Target, a response regulatory domain-containing protein from Flavobacteriaceae: MNNLERLNTILLVDDDEASNFLHSIFINKLDLDVNINSALNGQEAIEFILGKGQEELELPCMVMLDLRMPIMDGWQFMKAYEELVPKKLKDQITIVLVTISDNKEDKERAIANEYIADFSQKPLSDATFKALIHKHYNLATT

Starting binder, a nanobody numbered sequentially along its chain: DVQLQESGGGLVQAGGSLRLSCAASGSISGFYVLGWWRQAPGKEREFVARITSDGIINLADSVKGRFTISIDSAENTLALQMNRLKPEDTAVYYCFATLEKRYWGQGTQVTVSS

In silico complex, binder last:
């Protein structure tokens, strides 16, 4: 997937349901024709990508991945993602790491990982989502 | 749009075997993920098996050692070999495939009599 395509799915991965809901509101304000799905941990996110459940996945997909989660945290998700997701599917997925703090070690680790496309700090806003989407994809404007 | 069609279901006694096939309208080697789900009456849909384009296979714990998933490139089908079937395996079996989006078949009934 190259950055010139229209984005079809955003997967919000955060153990905080309120954060997932709020972020969906911000994305909806952008008036994009995009499917918004959520996962409460890295395991749910991996299974969404690989075909667990009845939820629709349309590619390309942007994953907003929180680092601190129970069961499978963001770094454990990246390990599973690297091992289990086929290369051709990885080419259709953009992973953005999200964190509360401006942690230099996490930023450096994210930059070093070839499968992590970007790093963003909470709190997120509709402007932040617009900027992230525009950086990696063509915005679908009417 | 890709269409998926399952076949090979039927009635079998416990301990028996069945082989399910899933035919696709496009080349089956082009999909990123292929797999099988099942749904028993009154229950939620349950993952059975998947195979990725890189050849990574995953099976549900309940079917490991009994079921085998494979791609038959010559027949352009996804297959599920089901051995040592149990009454608990009774369900409608759905094939799925992931390309630009996720596609599902219509399902094939498998009934295992005790």
């Amino acid at each position: 997937m190259n950055n010139l395509e229209r984005l079809n799915t955003i997967l919000l991965v955060d153990d905080d349901e309120a954060s997932n809901f709020l972020h969906s509101i911000f994305i909806n304000k952008l008036d994009l024709d995009v499917n918004i799905n959520s996962a409460l941990n890295g395991q749910e996110a991996i299974e969404f990508i690989l075909g667990k459940g009845q939820e629709e996945l349309e590619l390309p997909c942007m994953v907003m991945l929180d680092l601190r989660m129970p069961i499978m945290d963001g770094w454990q998700f990246m390990k599973a993602y690297e091992e289990l997701v086929p290369k051709k599917l990885k080419d259709q997925i953009t992973i953005v790491l999200v964190t509360i703090s401006d942690n230099k070690e996490d930023k450096e680790r994210a930059i070093a990982n070839e499968y992590i496309a970007d790093f963003s700090q909470k709190p997120l806003s509709d402007a932040t989502f617009k900027a992230l989407i525009h950086k990696h994809y063509n915005l679908a404007t009417t | 749009d890709v269409q998926l069609q399952e076949s090979g279901g039927g009635l079998v006694q416990a301990g028996g075997s069945l082989r399910l096939s899933c035919a696709a309208s496009g080349s089956i080697s082009g999909f990123y993920v292929l797999g099988w789900w099942r749904q028993a009456p009154g229950k939620e849909r349950e993952f059975v098996a998947r195979i990725t384009s890189d050849g990574i296979i995953n099976l549900a714990d309940s079917v490991k050692g009994r079921f085998t998933i494979s791609i038959d490139s010559a027949e352009n089908t996804l297959a599920l070999q089901m051995n040592r079937l149990k009454p608990e395996d009774t369900a409608v079996y759905y094939c799925f495939a992931t390309l630009e989006k996720r596609y599902w078949g219509q399902g094939t009934q498998v009934t295992v009599s005790s």

The site on the target had two parts. One ran from helical Ile49 and Leu50 into a loop spanning Gly51 to Leu59. The other, from Glu83 to Gln92, was mostly helical and mixed leucines, a proline and lysines. The nanobody met them with its three binding loops (CDR1 to CDR3) and part of its framework. All structures and binding effects described here, however plausible, were computed rather than measured.

## Position 32

Changing tyrosine 32 to glutamine in CDR1 made the modelled interface deteriorate sharply. The tyrosine had rested against the target's Leu59, Lys88, Leu89 and Gln92, bridging both parts of the site. The variant could not be placed reliably, perhaps because glutamine lacks a broad aromatic face.

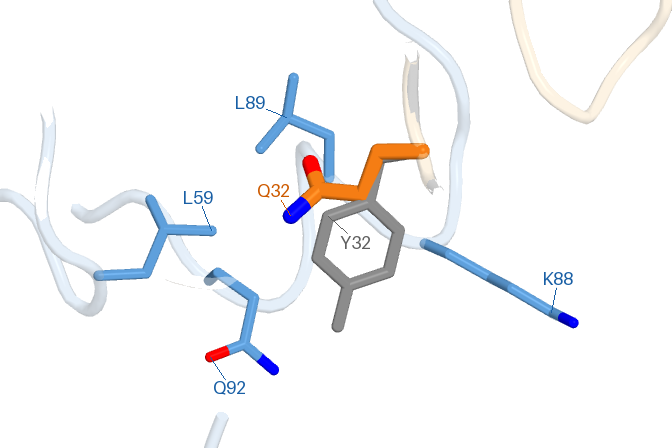
Tyrosine 32 to glutamine, overlaid on the earlier pose, with the old side chain gray, the new one orange and target Leu59, Lys88, Leu89 and Gln92 blue. Only one of the repeated predictions is pictured each time, with dashes for its possible hydrogen bonds; the text follows the consensus of the predictions, so the two can differ.

## Positions 96, 100 and 102

With phenylalanine 96 to glutamine, glutamate 100 to valine and arginine 102 to leucine, all in CDR3, predicted binding was far worse. Phe96 had covered target Gly51, and Glu100 had paired backbones with Leu59. Arg102 had hydrogen-bonded to the target backbone at Phe48, Ile49 and Leu57. No dependable pose emerged, and no single substitution could be blamed.

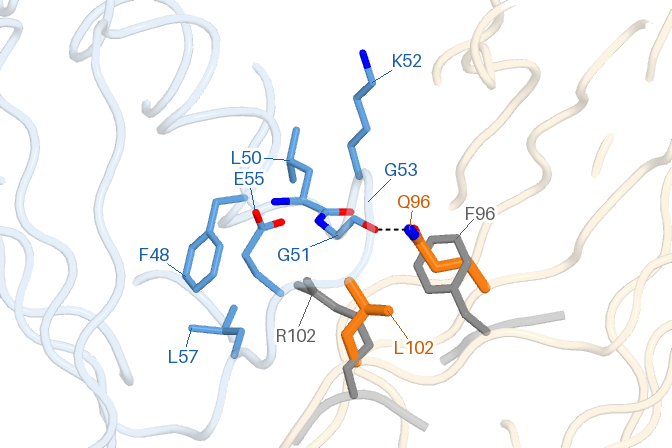
Arginine 102 to leucine and phenylalanine 96 to glutamine, near target Phe48, Gly51 and Leu57.

## Positions 32, 52 and 56

Tyrosine 32 to serine, with threonine 52 to valine and isoleucine 56 to threonine in CDR2, was predicted to bind much worse. Thr52 had lain against target Pro86, and Ile56 against Leu84. The new pose was uncertain, but smaller side chains at 32 and 56 plausibly removed nonpolar cover.

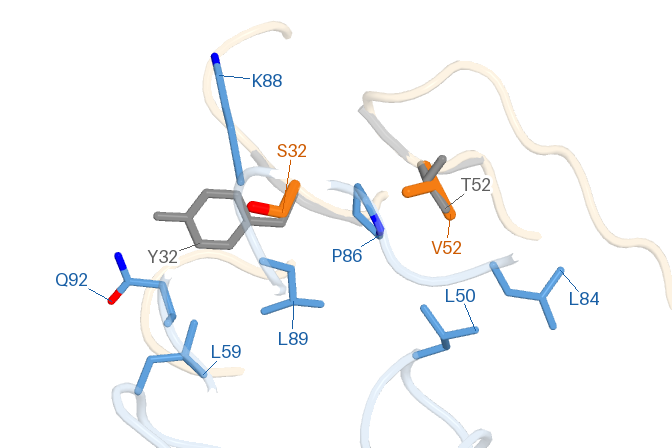
Tyrosine 32 to serine and threonine 52 to valine, overlaid on the earlier pose near target Leu59, Pro86 and Leu89.

## Positions 50, 100 and 102

Arginine 50 to phenylalanine in CDR2, glutamate 100 to arginine and arginine 102 to histidine together caused a large deterioration of the modelled interface. Arg50 had touched the target's Leu50, while the other two had held its backbone. Without a credible pose, the cause remained unresolved.

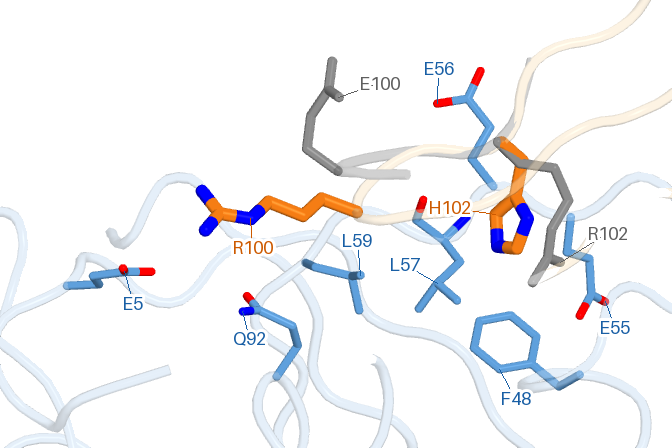
Arginine 102 to histidine and glutamate 100 to arginine, overlaid on the earlier pose near target Phe48, Leu57 and Leu59.

## Position 52

The variant carrying only threonine 52 to serine was predicted to bind worse, and its placement was unclear. Serine keeps the hydroxyl but lacks the methyl group, which may have helped threonine fit against the ring of target Pro86.

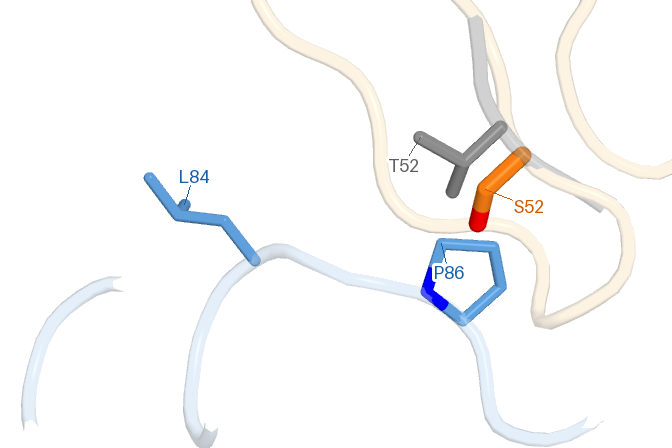
Threonine 52 to serine, beside target Leu84 and Pro86.

## Position 50

On changing arginine 50 to isoleucine, the modelled interface improved greatly. Isoleucine kept the contact with target Leu50 and added one with Lys52. A compact, uncharged side chain probably suited the lysine's hydrocarbon stem better than another positive charge did.

Elsewhere, binder Asn58 gained a hydrogen bond to Lys52, and Arg102 one to the Glu55 backbone. Framework Arg45 exchanged packing on target Gln54 for a backbone hydrogen bond, while Trp37 stopped packing against Gly51. This became the best design so far.

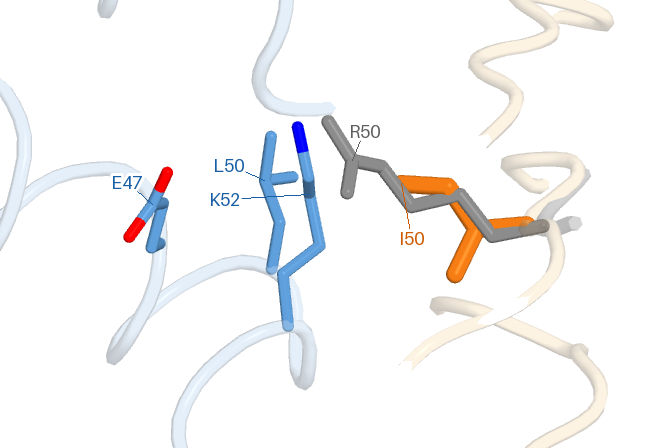
Arginine 50 to isoleucine, among target Glu47, Leu50 and Lys52.

## Positions 33, 50 and 53

Valine 33 to isoleucine, isoleucine 50 to lysine and serine 53 to tyrosine left predicted binding far worse than in the best design so far. Val33 had touched target Leu50, and Ser53 had grazed Pro86. No trustworthy pose was found. Restoring a positive charge beside target Lys52 may have contributed, as may the added bulk.

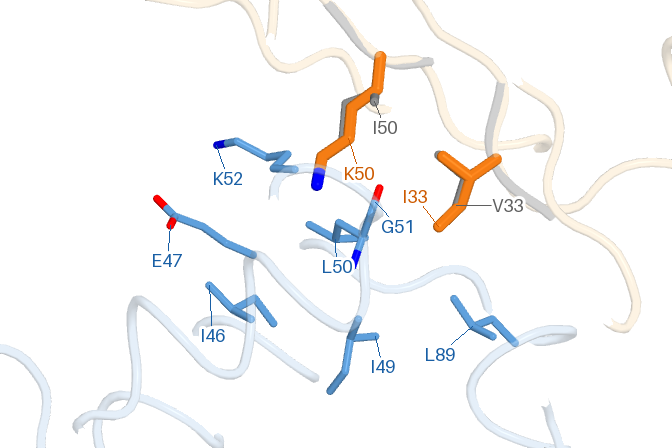
Isoleucine 50 to lysine and valine 33 to isoleucine, overlaid on the earlier pose near target Leu50 and Lys52.

## Position 102

Arginine 102 to glycine alone made the modelled interface deteriorate severely. The arginine had lain against target Gly51 and hydrogen-bonded to the Glu55 backbone. Glycine offers no side chain and can loosen a loop, either of which might explain why the variant had no reliable pose.

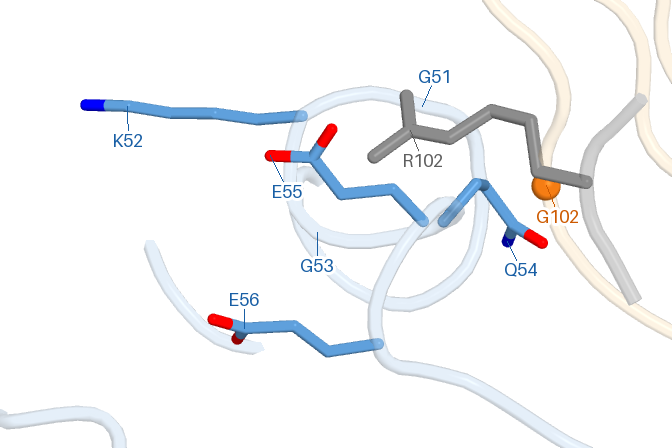
Arginine 102 to glycine, by the target loop from Gly51 to Glu56.

## Positions 53 and 54

Predicted binding became much worse with serine 53 to arginine and aspartate 54 to serine in CDR2. Asp54 had met target Pro86 and hydrogen-bonded to the Lys87 backbone. The pose was doubtful, but trading a negative charge for a positive one near target Lys87 and Lys88 was probably unfavorable.

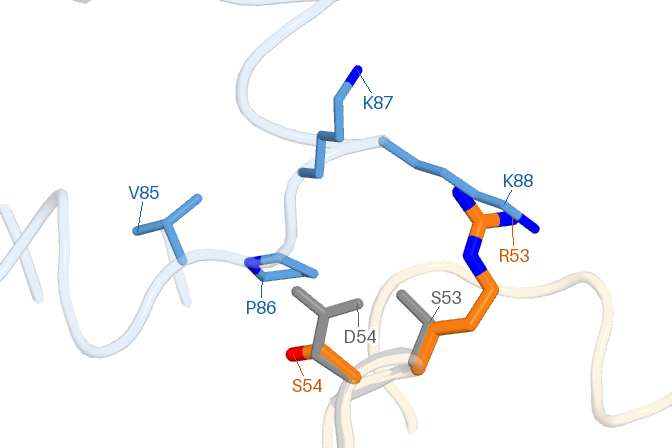
Aspartate 54 to serine and serine 53 to arginine, overlaid on the earlier pose near target Pro86, Lys87 and Lys88.

## Positions 30, 98 and 101

With glycine 30 to arginine, threonine 98 to leucine and lysine 101 to arginine, the modelled interface improved. Leu98 reached target Leu89, whereas threonine had made no lasting contact. Position 30 still had no stable partner, and Arg101 only brushed target Leu57 and Glu58, where lysine had packed against Glu58. Binder Arg102 gained a hydrogen bond to the Gln54 backbone. The leucine pairing was an attractive explanation, though never tested alone. All three substitutions were carried forward.

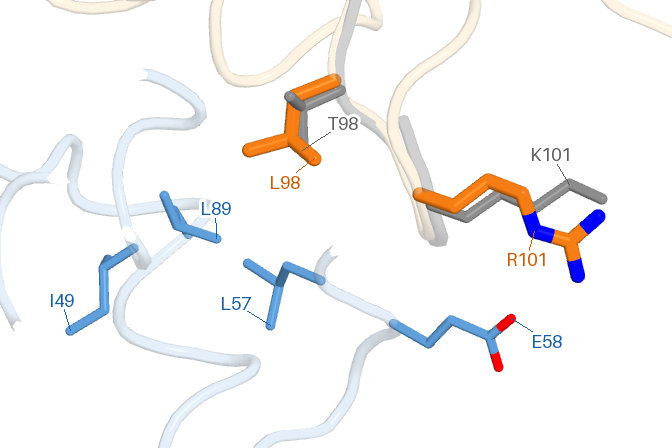
Threonine 98 to leucine and lysine 101 to arginine, near target Leu57, Glu58 and Leu89.

## Positions 31, 32 and 102

The combination of phenylalanine 31 to tryptophan, tyrosine 32 to arginine and arginine 102 to tyrosine was predicted to bind far worse. Phe31 had made no consistent contact, but Arg102 had by now formed a salt bridge with target Glu56 and hydrogen bonds along that loop's backbone. The variant could not be positioned with confidence. Losing that network, or putting a positive charge at 32 near target Lys88, could have mattered.

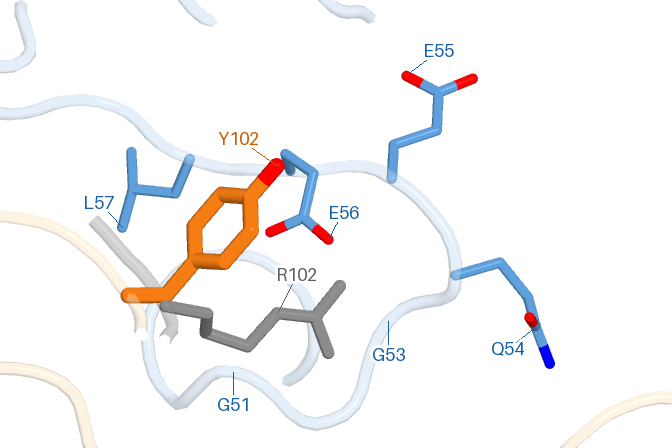
Arginine 102 to tyrosine, overlaid on the earlier pose near target Gly51, Gln54 and Glu56.

## Positions 32, 96 and 101

A steep deterioration of the modelled interface followed tyrosine 32 to leucine, phenylalanine 96 to arginine and arginine 101 to phenylalanine. Arg101 had been peripheral, so the rings removed from beside target Leu89 and Gly51 were likelier causes, although no convincing pose was available to show this.

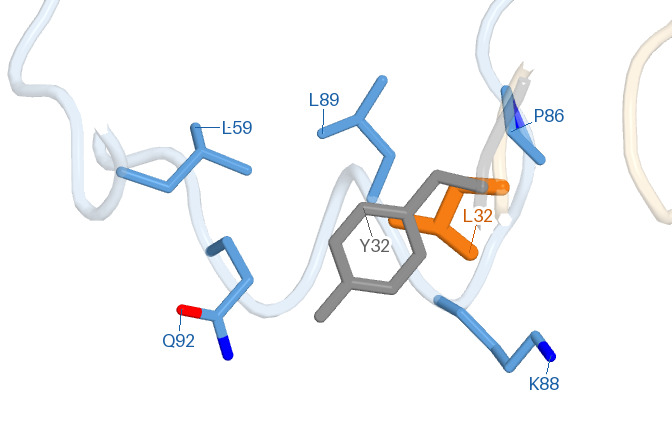
Tyrosine 32 to leucine, overlaid on the earlier pose near target Leu59, Lys88, Leu89 and Gln92.

## Positions 32 and 58

Tyrosine 32 to leucine with asparagine 58 to isoleucine also gave much worse predicted binding. Leu32 still touched target Lys88 and Leu89 but no longer reached Leu59 or Gln92. Ile58 packed against target Lys52 and Leu84, giving up asparagine's hydrogen bond to Lys52. The added nonpolar contact apparently did not make up for these losses.

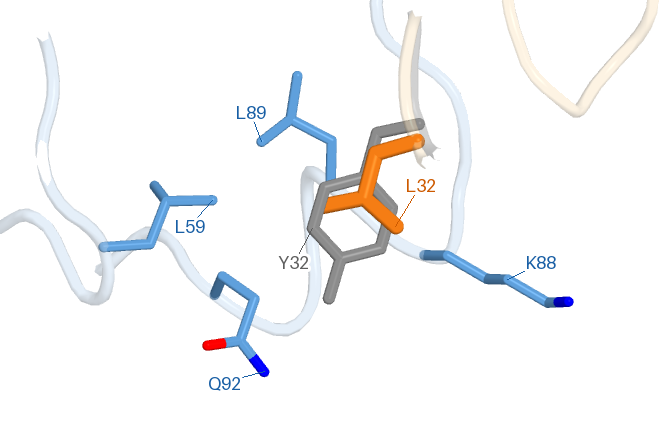
Tyrosine 32 to leucine, among target Leu59, Lys88, Leu89 and Gln92.

## Positions 58 and 102

Asparagine 58 to serine with arginine 102 to histidine was predicted to bind better, and both were kept. Ser58 preserved the hydrogen bond to target Lys52 and also packed against it. His102 gave up arginine's salt bridge and bonds along the target loop, instead lying against Glu56 and Leu57 and hydrogen-bonding to the Leu57 backbone. Either substitution could have driven the gain. Histidine had appeared here in an earlier, poorer variant, so its companions or the intervening changes probably mattered.

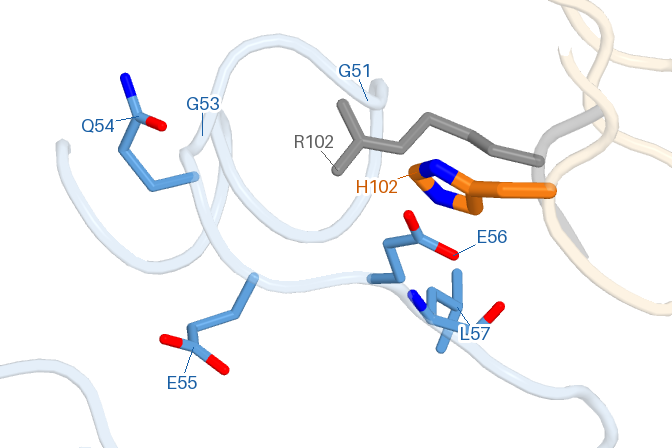
Arginine 102 to histidine, near target Gln54, Glu56 and Leu57.

## Position 99

Leucine 99 to valine in CDR3 left the modelled interface essentially unchanged. Both side chains only skimmed target Leu59, so shortening this one presumably cost little. Leucine was retained.

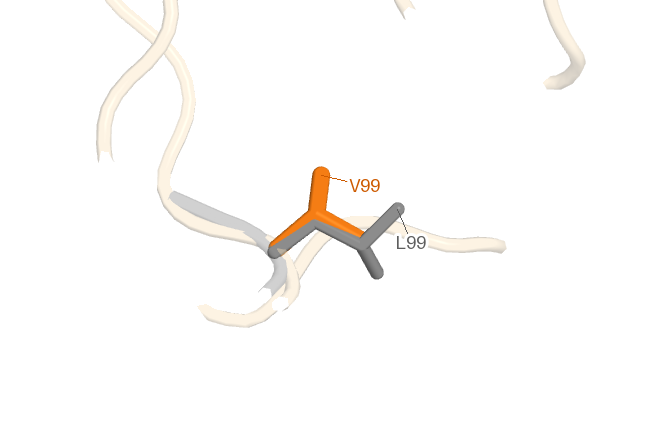
Leucine 99 to valine, with no target residue close enough to be drawn.

## The resulting design

The best design overall carried Arg30, Ile50, Ser58, Leu98, Arg101 and His102. It had a confidently modelled interface and was predicted to bind far better than the starting nanobody.

Final sequence: DVQLQESGGGLVQAGGSLRLSCAASGSISRFYVLGWWRQAPGKEREFVAIITSDGIISLADSVKGRFTISIDSAENTLALQMNRLKPEDTAVYYCFALLERHYWGQGTQVTVSS

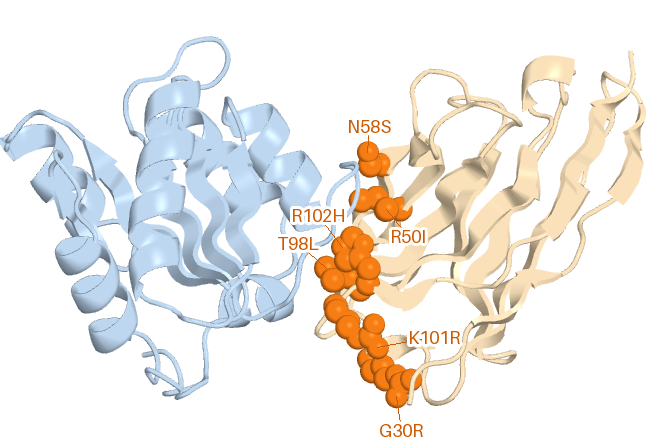
The final complex, with the target pale blue, the binder pale orange and side chains that differ from the start as orange spheres.

## What the target asked of a binder

The predictions favored tyrosine at binder position 32, spanning target Leu59, Lys88, Leu89 and Gln92; every variant that replaced it fared far worse. Around target Lys52, they favored a compact hydrophobic residue at 50, the clearest single gain, and a small hydrogen-bonding one at 58. Thr52, Asp54 and Ile56 covered the target from Leu84 to Lys87, while Leu98 supplied nonpolar contact with Leu89.

Along the target's loop, the preferred models kept Phe96 against Gly51, the backbone of residue 100 paired with Leu59, and a hydrogen-bonding side chain, histidine or arginine, at 102. Framework Trp37, Arg45, Phe47 and Trp104 completed that surface.

The predictions argued against glycine at 102, serine at 52 and, more tentatively, positive charge facing the target's lysines from positions 32, 50 or 53.